Mutations in a nanobody against a Dokdonella DUF937 protein

The target is a DUF937 domain-containing protein from Dokdonella: MALLEDILNRYLGGAAGANSAAEDFSHVAQNVPPDVLSKGIGAAFGSNATPDVGQMVAQTFANATPEQRAALLNHLAEMLGPNAGAVLGGLLGQGGAVGSVTADQAQQVDPQQVQVAVTQAQRHDPGIVDGLSDFYAQHSGLIKTLGGAALTIALAKISQHMKTA

The starting nanobody, numbered sequentially along its chain, is: QVQLQESGGGLVQAGGSLRLSCAASGSTDNIYAMGWYRQAPGKEREQVAGIFDGGKTNYADSVKGRFTISRDNDTVYLQMNSLKPEDTAVYYCAAHPGYSGGYRNRPVYWGQGTQVTVSS

Here is the predicted structure of the unmutated complex.
Amino acid sequence: MALLEDILNRYLGGAAGANSAAEDFSHVAQNVPPDVLSKGIGAAFGSNATPDVGQMVAQTFANATPEQRAALLNHLAEMLGPNAGAVLGGLLGQGGAVGSVTADQAQQVDPQQVQVAVTQAQRHDPGIVDGLSDFYAQHSGLIKTLGGAALTIALAKISQHMKTA
Amino acid sequence: QVQLQESGGGLVQAGGSLRLSCAASGSTDNIYAMGWYRQAPGKEREQVAGIFDGGKTNYADSVKGRFTISRDNDTVYLQMNSLKPEDTAVYYCAAHPGYSGGYRNRPVYWGQGTQVTVSS
């Protein structure tokens, strides 16, 4: 508790000088509720200081386990619903049915294909960013691969939320 | 309930400029992104530009460098420069509520649209 508050206080008001953002994020992610964590991750995705959402997701996908890759692709398909086939196309694997990507199938997917798919999904429905944030709240180790700017923004948002709650 | 009011459309010569405005009112607390879409006759509606609550913007490739989206509180603007006849369409403002676990049941809010016509 005291350590968590000390970390969050460093990020209150914009996070200047936060050189240990990855370590701080790991600690915070283990100690805050998932919905609070999701809000922070969402702020990182929507900030003008971070890369395009598709690029960010592709980077995390490249570093994900086969099981995490499958989980992400299935989560995308669920968010898109009837549009999943049109947007995700070949990422869904053989058989045509949405929502059944296996770890083996997901391992065959090039991260650049994920970048394209997420970009198209975002153009169709920007709301997928909120759903992706929920996914990463359950897979918070993946977000660390996005680097200090994204993590600092996430930590600042979490700190602001915790203060005003 | 979110209401969207567009303005600023009209007729302009190729190479000219227009600025569209969209004022959002009502229960705007849960709006995490706003944007502009357009639909030309016989074509599907396409995103032109979007802006997230945190300021991140995105643009269709066909308008990059010519159009700029910006936001002031609950009003979103689209500055359209170097207009071409292919930009002719009805332009719609949209507001996207946050995901709350019932993703597919969440409505996107749309304005009624404003006509932009670019003559050659």

All structures and binding outcomes here are computed predictions, not laboratory measurements.

1. The predicted effect on affinity of mutating the binder's Gly54 to Ile, Lys56 to Gln and Tyr103 to Thr is strongly detrimental. In the starting design, Lys56 of CDR2 hydrogen-bonds to the target's Thr50 and the backbones of Phe45, Gly46 and Pro51, while Tyr103 of CDR3 rests against target Met79. The candidate cannot be placed reliably on the target. Shorter, neutral glutamine may fail to sustain the lysine's bonds, though any of the mutations could be responsible.

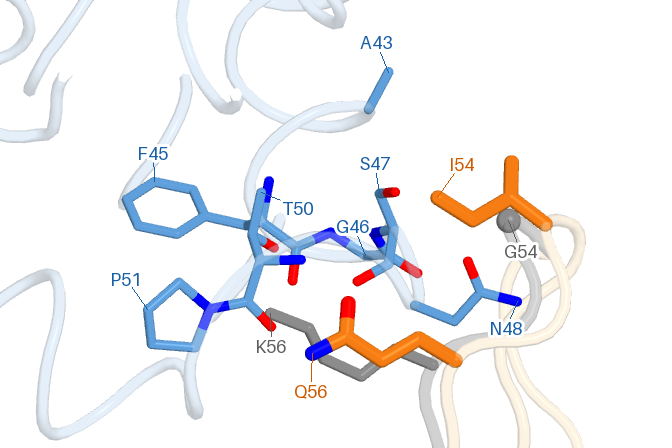
Lys56 to Gln and Gly54 to Ile overlaid on the earlier pose, with old side chains gray, new ones orange and target residues, including Phe45, Gly46 and Thr50, blue. In every panel, a dashed line is a polar contact in that particular model; the text follows the consensus of the predictions, so the two can differ.

2. The thing to know about Lys56 to Trp, Gly98 to Tyr and Arg106 to Lys is that together they are predicted to weaken the interaction greatly. Binder Gly98 and Arg106 only graze the target's Asp130 and Asp125, respectively, so exchanging the well-connected lysine for a bulky ring is the likeliest cause. No dependable complex emerges to confirm this.

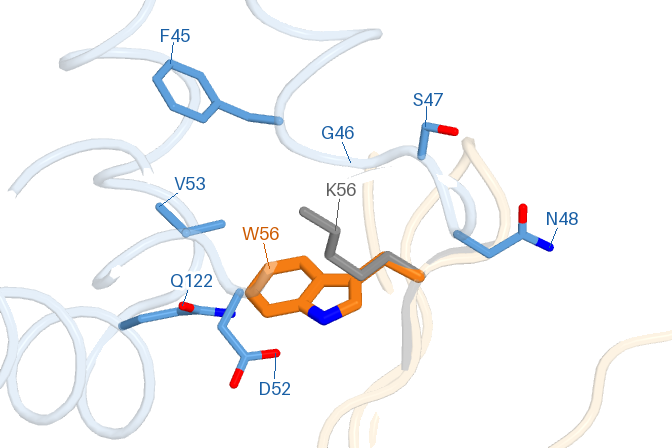
Lys56 to Trp overlaid on the earlier pose, near target Phe45, Gly46 and Ser47.

3. The Gly54 to Pro variant is expected to bind less tightly than the current lead, still the starting design. The glycine lightly contacts the target's Gly46, Ser47 and Asn48, and with proline the binding geometry becomes uncertain. Proline restricts the backbone and removes its amide hydrogen, which may distort CDR2.

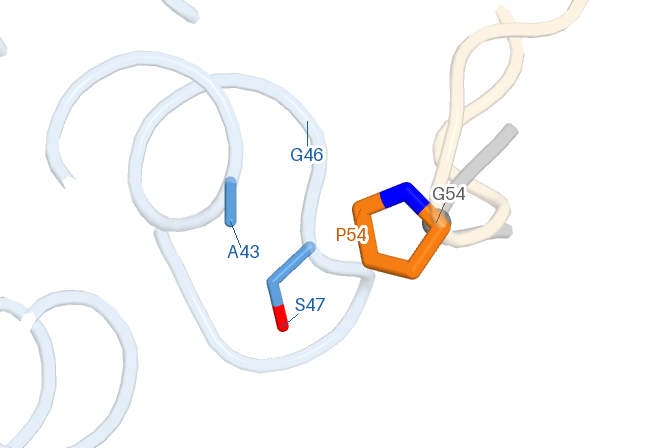
Gly54 to Pro beside target Ala43, Gly46 and Ser47.

4. Bearing Gly98 to Ala, Tyr99 to Phe and Arg104 to Ser, the nanobody binds with about unchanged predicted strength. Phe99 keeps the tyrosine's contacts with target Asp130 and Asp134, loses Gly131 and adds a backbone hydrogen bond to Asp130. Binder residue 104 gives up a faint contact with target Met79, while binder Tyr103 gains one with target Ile128. The hydroxyl of Tyr99 appears dispensable, but the mutations are not retained.

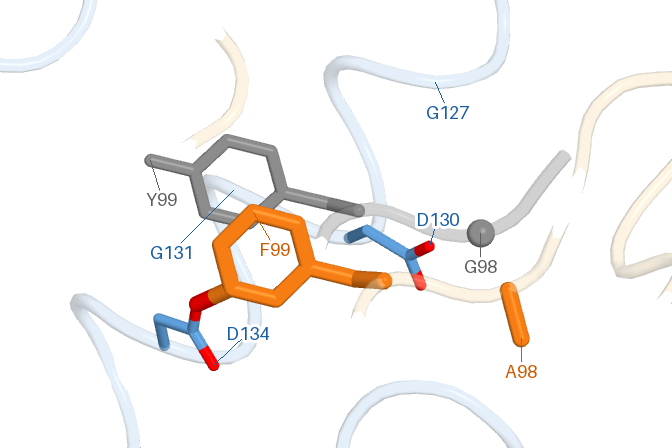
Tyr99 to Phe and Gly98 to Ala beside target Asp130, Gly131 and Asp134.

5. Arg104 to Tyr is a large predicted loss for binding. The arginine only brushes target Met79, yet the candidate has no reliable placement, a result the contacts do not explain. Since serine is tolerated in candidate 4, the rigid ring may be more troublesome than the missing charge.

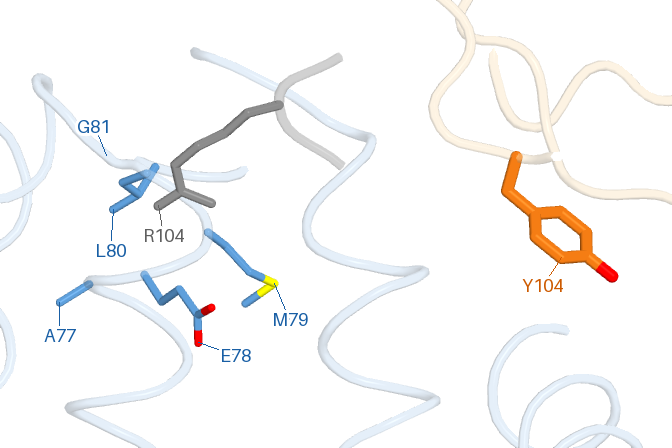
Arg104 to Tyr overlaid on the earlier pose, near target Glu78, Met79 and Gly81.

6. The computed effect on affinity of Lys56 to Asn, Tyr103 to Trp and Arg106 to Lys is severely detrimental. No convincing complex forms. Asparagine is probably too short to reproduce the lysine's bonds to target Phae45, Thr50 and Pro51, although the accompanying mutations prevent a firm attribution.

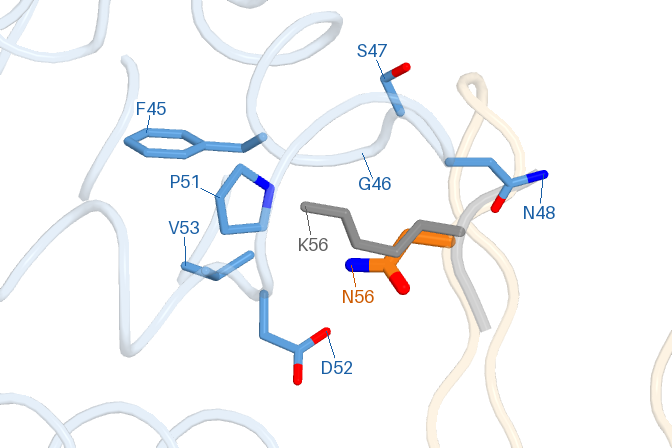
Lys56 to Asn beside target Phe45, Gly46 and Pro51.

7. Taken together, Thr28 to Ile, Gly54 to Glu and Tyr99 to Met are predicted to strengthen the interaction greatly, and this candidate becomes the current lead. Where glycine made only light contact, Glu54 lies against target Ala43 and Gly46 and forms a salt bridge with Lys157. Flexible, nonpolar Met99 trades the tyrosine's largely acidic surroundings for the target's Met79, Gly127 and Ile128, while its backbone bonds to Asp130. Binder Tyr32 moves its hydrogen bond from target Pro126 to Gly42, and binder residue 28 makes no steady contact in either form. The mutations' separate contributions are unresolved.

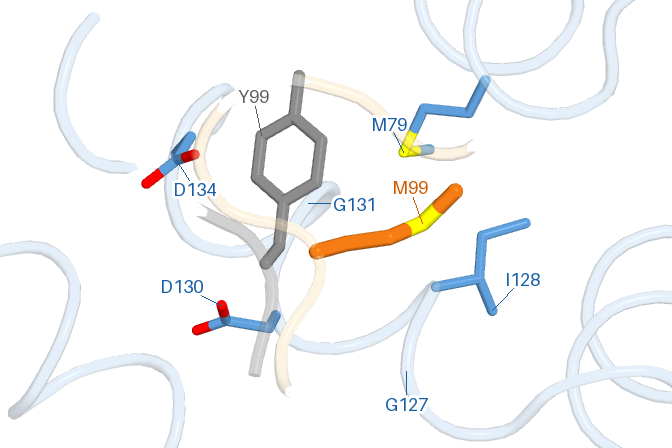
Tyr99 to Met beside target Met79, Gly127, Ile128 and Asp130.

8. The variant with Tyr32 to Pro, Phe52 to Leu and Ser100 to Met is expected to bind far less tightly than the current lead. In the lead, the two rings share target Val129, and Ser100 hydrogen-bonds to target Asp130. The binder now shifts, bringing Pro32 to target His124, Leu52 to target Ala86, and Met100 to the patch its own Met99 occupied. These contacts seem a poor substitute for the original arrangement.

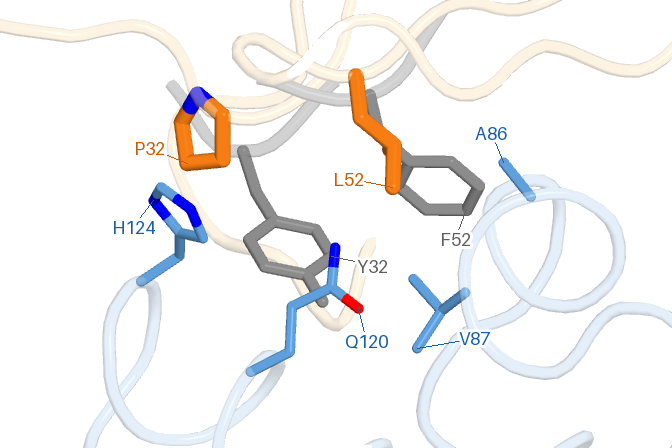
Phe52 to Leu and Tyr32 to Pro near target Ala86 and His124, with the old binder overlaid on the new pose.

9. Bearing Phe52 to Gly, Glu54 to Tyr and Met99 to Tyr, the nanobody is predicted to bind much less strongly. Glycine abandons the phenylalanine's contacts with target Gly46, Gln122, Pro126 and Val129, and Tyr54 touches target Lys157 without a salt bridge. The binder repositions, and Tyr99 gains hydrogen bonds to target Met79 and Asp125, apparently too little to repay the losses.

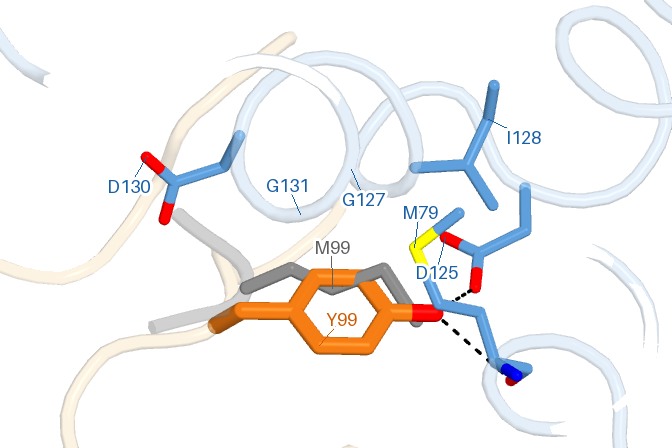
Met99 to Tyr beside target Met79, Asp125 and Asp130.

10. The combination of Ala33 to Gly, Tyr59 to Pro and Gly98 to Pro is a large computed loss for binding. Removing the alanine's methyl group ends its contact with target Pro126. Binder positions 59 and 98 keep marginal contacts with target Arg123 and Asp130, respectively, so any harm from the prolines may come through backbone shape.

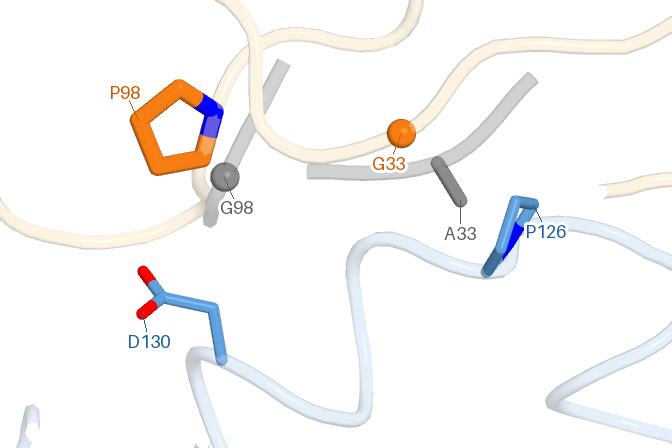
Gly98 to Pro and Ala33 to Gly beside target Pro126 and Asp130.

11. The expected effect on affinity of Phe52 to Asp, Gly98 to Ala and Arg104 to His is strongly detrimental. The candidate finds no well-defined position. Aspartate would put a charge where the ring meets the target's nonpolar Pro126 and Val129, and His104 may share the difficulty of tyrosine there. Ala98, tolerated in candidate 4, is less suspect.

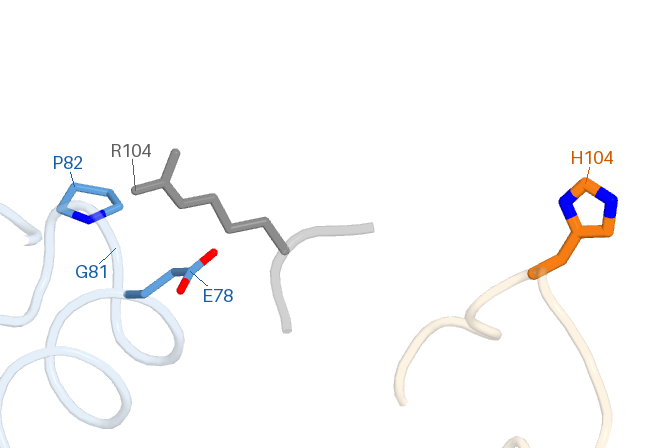
Arg104 to His overlaid on the earlier pose, near target Glu78, Gly81 and Pro82.

12. The thing to know about Ser100 to Arg is that it leaves the modelled interaction about as strong as before. Arginine keeps the backbone bond to target Asp130 and replaces serine's side-chain hydrogen bond with a salt bridge. It also approaches the target's Lys39, where repulsion may cancel the benefit. The current lead stands.

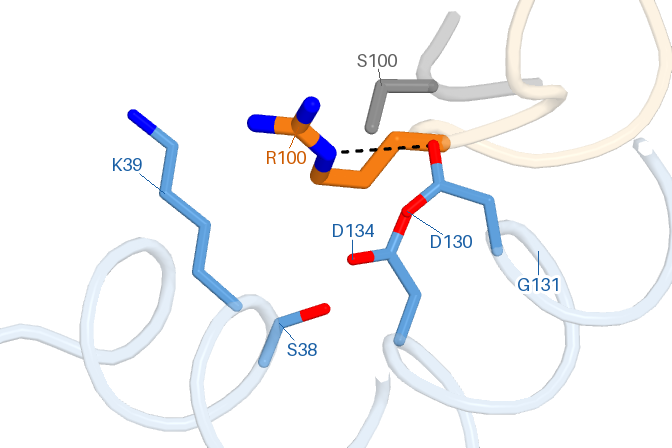
Ser100 to Arg beside target Lys39, Asp130 and Asp134.

13. The variant with Tyr32 to Arg, Ser100 to Val and Tyr103 to Trp is expected to bind about as well as the current lead. Arg32 preserves the bond to target Gly42 and adds a salt bridge to Asp130, while Trp103 still meets target Met79. However, Val100 loses serine's bonds to target Asp130, and binder Glu54 loses its bridge to target Lys157. Gains and losses plausibly balance, and the candidate is not carried forward.

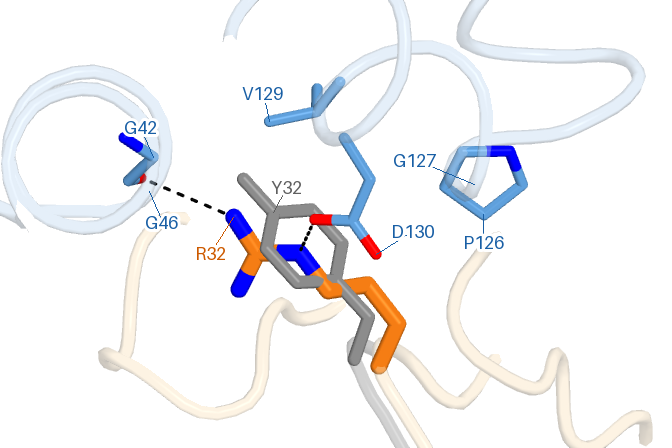
Tyr32 to Arg beside target Gly42, Val129 and Asp130.

14. Bearing Lys56 to Arg, Asn58 to Thr and Arg106 to Asn, the nanobody is predicted to bind far less strongly. Its placement is unreliable. Arginine keeps the charge at position 56, but its broad tip may not fit the target loop around Thr50. Asn106 also cannot supply the salt bridge that the lead's Arg106 makes with target Asp125.

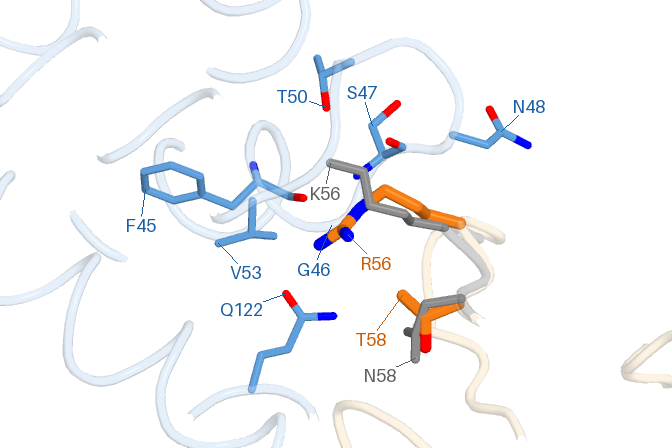
Lys56 to Arg and Asn58 to Thr overlaid on the earlier pose, near target Phe45, Thr50 and Gln122.

15. Gly55 to Ser is a large predicted loss for binding. The glycine only skims target Gly46 and Asn48, yet this mutation alone leaves no trustworthy complex. The CDR2 turn may need backbone angles that favor glycine, or there may be no room for a side chain.

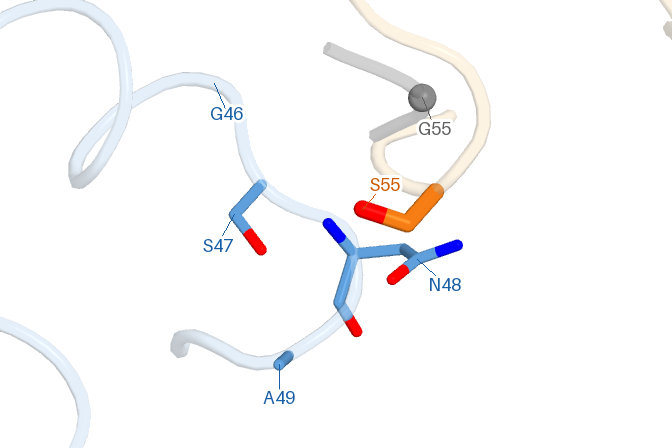
Gly55 to Ser overlaid on the earlier pose, near target Gly46, Ser47 and Asn48.

16. The predicted effect on affinity of Phe52 to Ile is beneficial, making this the current lead. Isoleucine keeps contact with target Gly46 and Val129 but releases Gln122 and Pro126. Binder Tyr32 settles against target Pro126, giving up its bond to Gly42, and binder Ser100 fits more closely against target Asp130. A smaller, branched hydrophobe may let the neighboring loops seat better.

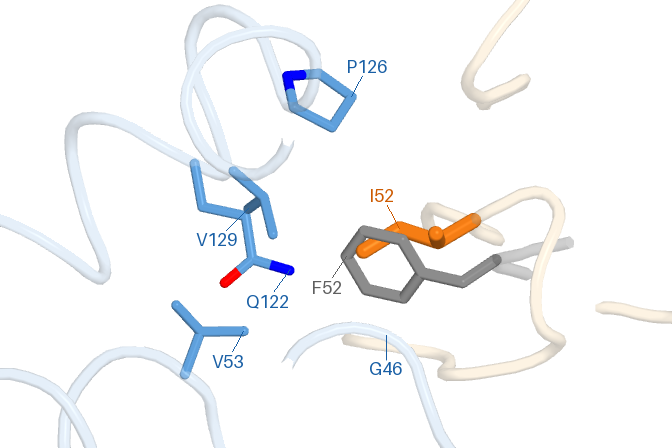
Phe52 to Ile beside target Gly46, Pro126 and Val129.

17. Together, Asp53 to Glu, Glu54 to Gly and Tyr103 to Arg strengthen the modelled interaction, and all pass into the current lead. Glu53 gains a glancing contact with target Gly46, Gly54 forfeits the salt bridge to target Lys157, and binder residue 103 has no steady partner before or after. Elsewhere, binder Arg104 gains a salt bridge with target Glu78, while binder Met99 loses a backbone bond to target Gly127. The benefit may be indirect, as the contacts do not fully explain it.

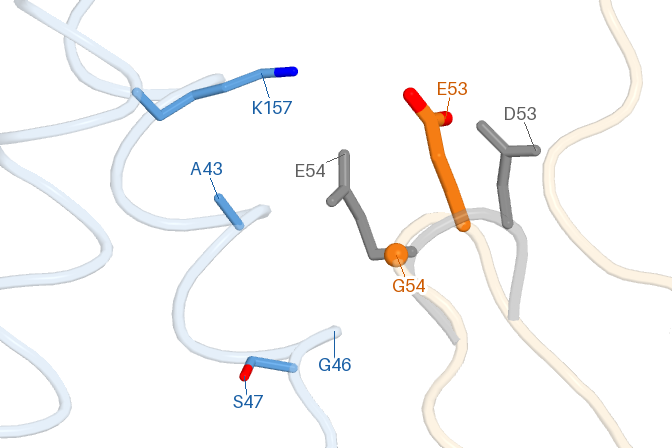
Glu54 to Gly and Asp53 to Glu beside target Ala43, Gly46 and Lys157.

18. The variant with Tyr32 to Asn, Gly101 to Arg and Gly102 to Leu is expected to bind far less tightly than the current lead. Asn32 hydrogen-bonds to target Asp130 but loses the ring's packing across Pro126, Val129 and Asp130. Arg101 loses glycine's backbone bond to target Asp134, and Leu102 finds no steady partner. Binder Tyr37 also loses its bond to target Arg123, and binder Arg104 its packing against target Met79. Recovering the bond from binder Met99 to target Gly127 seems insufficient compensation.

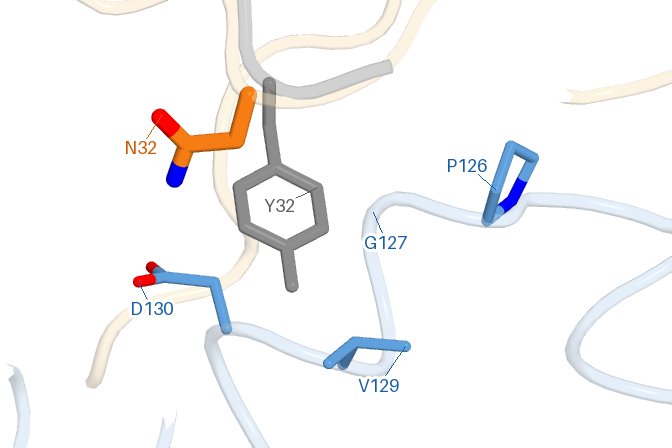
Tyr32 to Asn beside target Pro126, Val129 and Asp130.

The best design overall is candidate 17, which has a confidently modelled interface and is predicted to bind far better than the start. It carries Thr28 to Ile, Phe52 to Ile, Asp53 to Glu, Tyr99 to Met and Tyr103 to Arg, with position 54 back at glycine.

Its sequence is: QVQLQESGGGLVQAGGSLRLSCAASGSIDNIYAMGWYRQAPGKEREQVAGIIEGGKTNYADSVKGRFTISRDNDTVYLQMNSLKPEDTAVYYCAAHPGMSGGRRNRPVYWGQGTQVTVSS

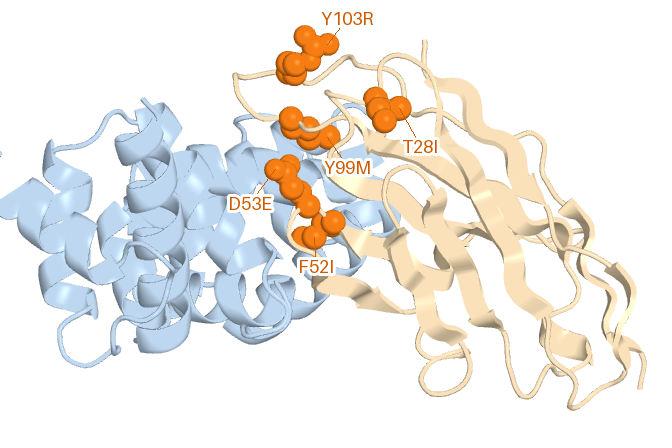
The whole final complex, with the target pale blue, the binder pale orange and side chains that differ from the start as orange spheres.

Against this target, the predictions favor a CDR2 with Gly55 and Lys56, which hydrogen-bond to the target stretch from Phe45 to Pro51. They also favor nonpolar packing: binder Ile52, Tyr32 and Ala33 cover the target surface around Pro126 and Val129, and a flexible Met99 reaches target Met79 and Ile128. Of the retained mutations, only Ile52 shows its benefit in isolation.

Around this core, the favored design offers polar partners to the target's charges. Binder Ser100 and Gly101 hydrogen-bond to target Asp130 and Asp134, binder Arg104 and Arg106 pair with target Glu78 and Asp125, and the binder's framework Asp61 pairs with target Arg123. A bridge to target Lys157 appears optional, and binder position 103 accepts varied side chains.

On the evidence of single mutations, the predictions disfavor proline at binder position 54, serine at 55 and tyrosine at 104. Combined mutations argue less directly against replacing Lys56, putting glycine or aspartate at 52, shortening residues 32 or 33, and adding bulk at Gly101 and Gly102.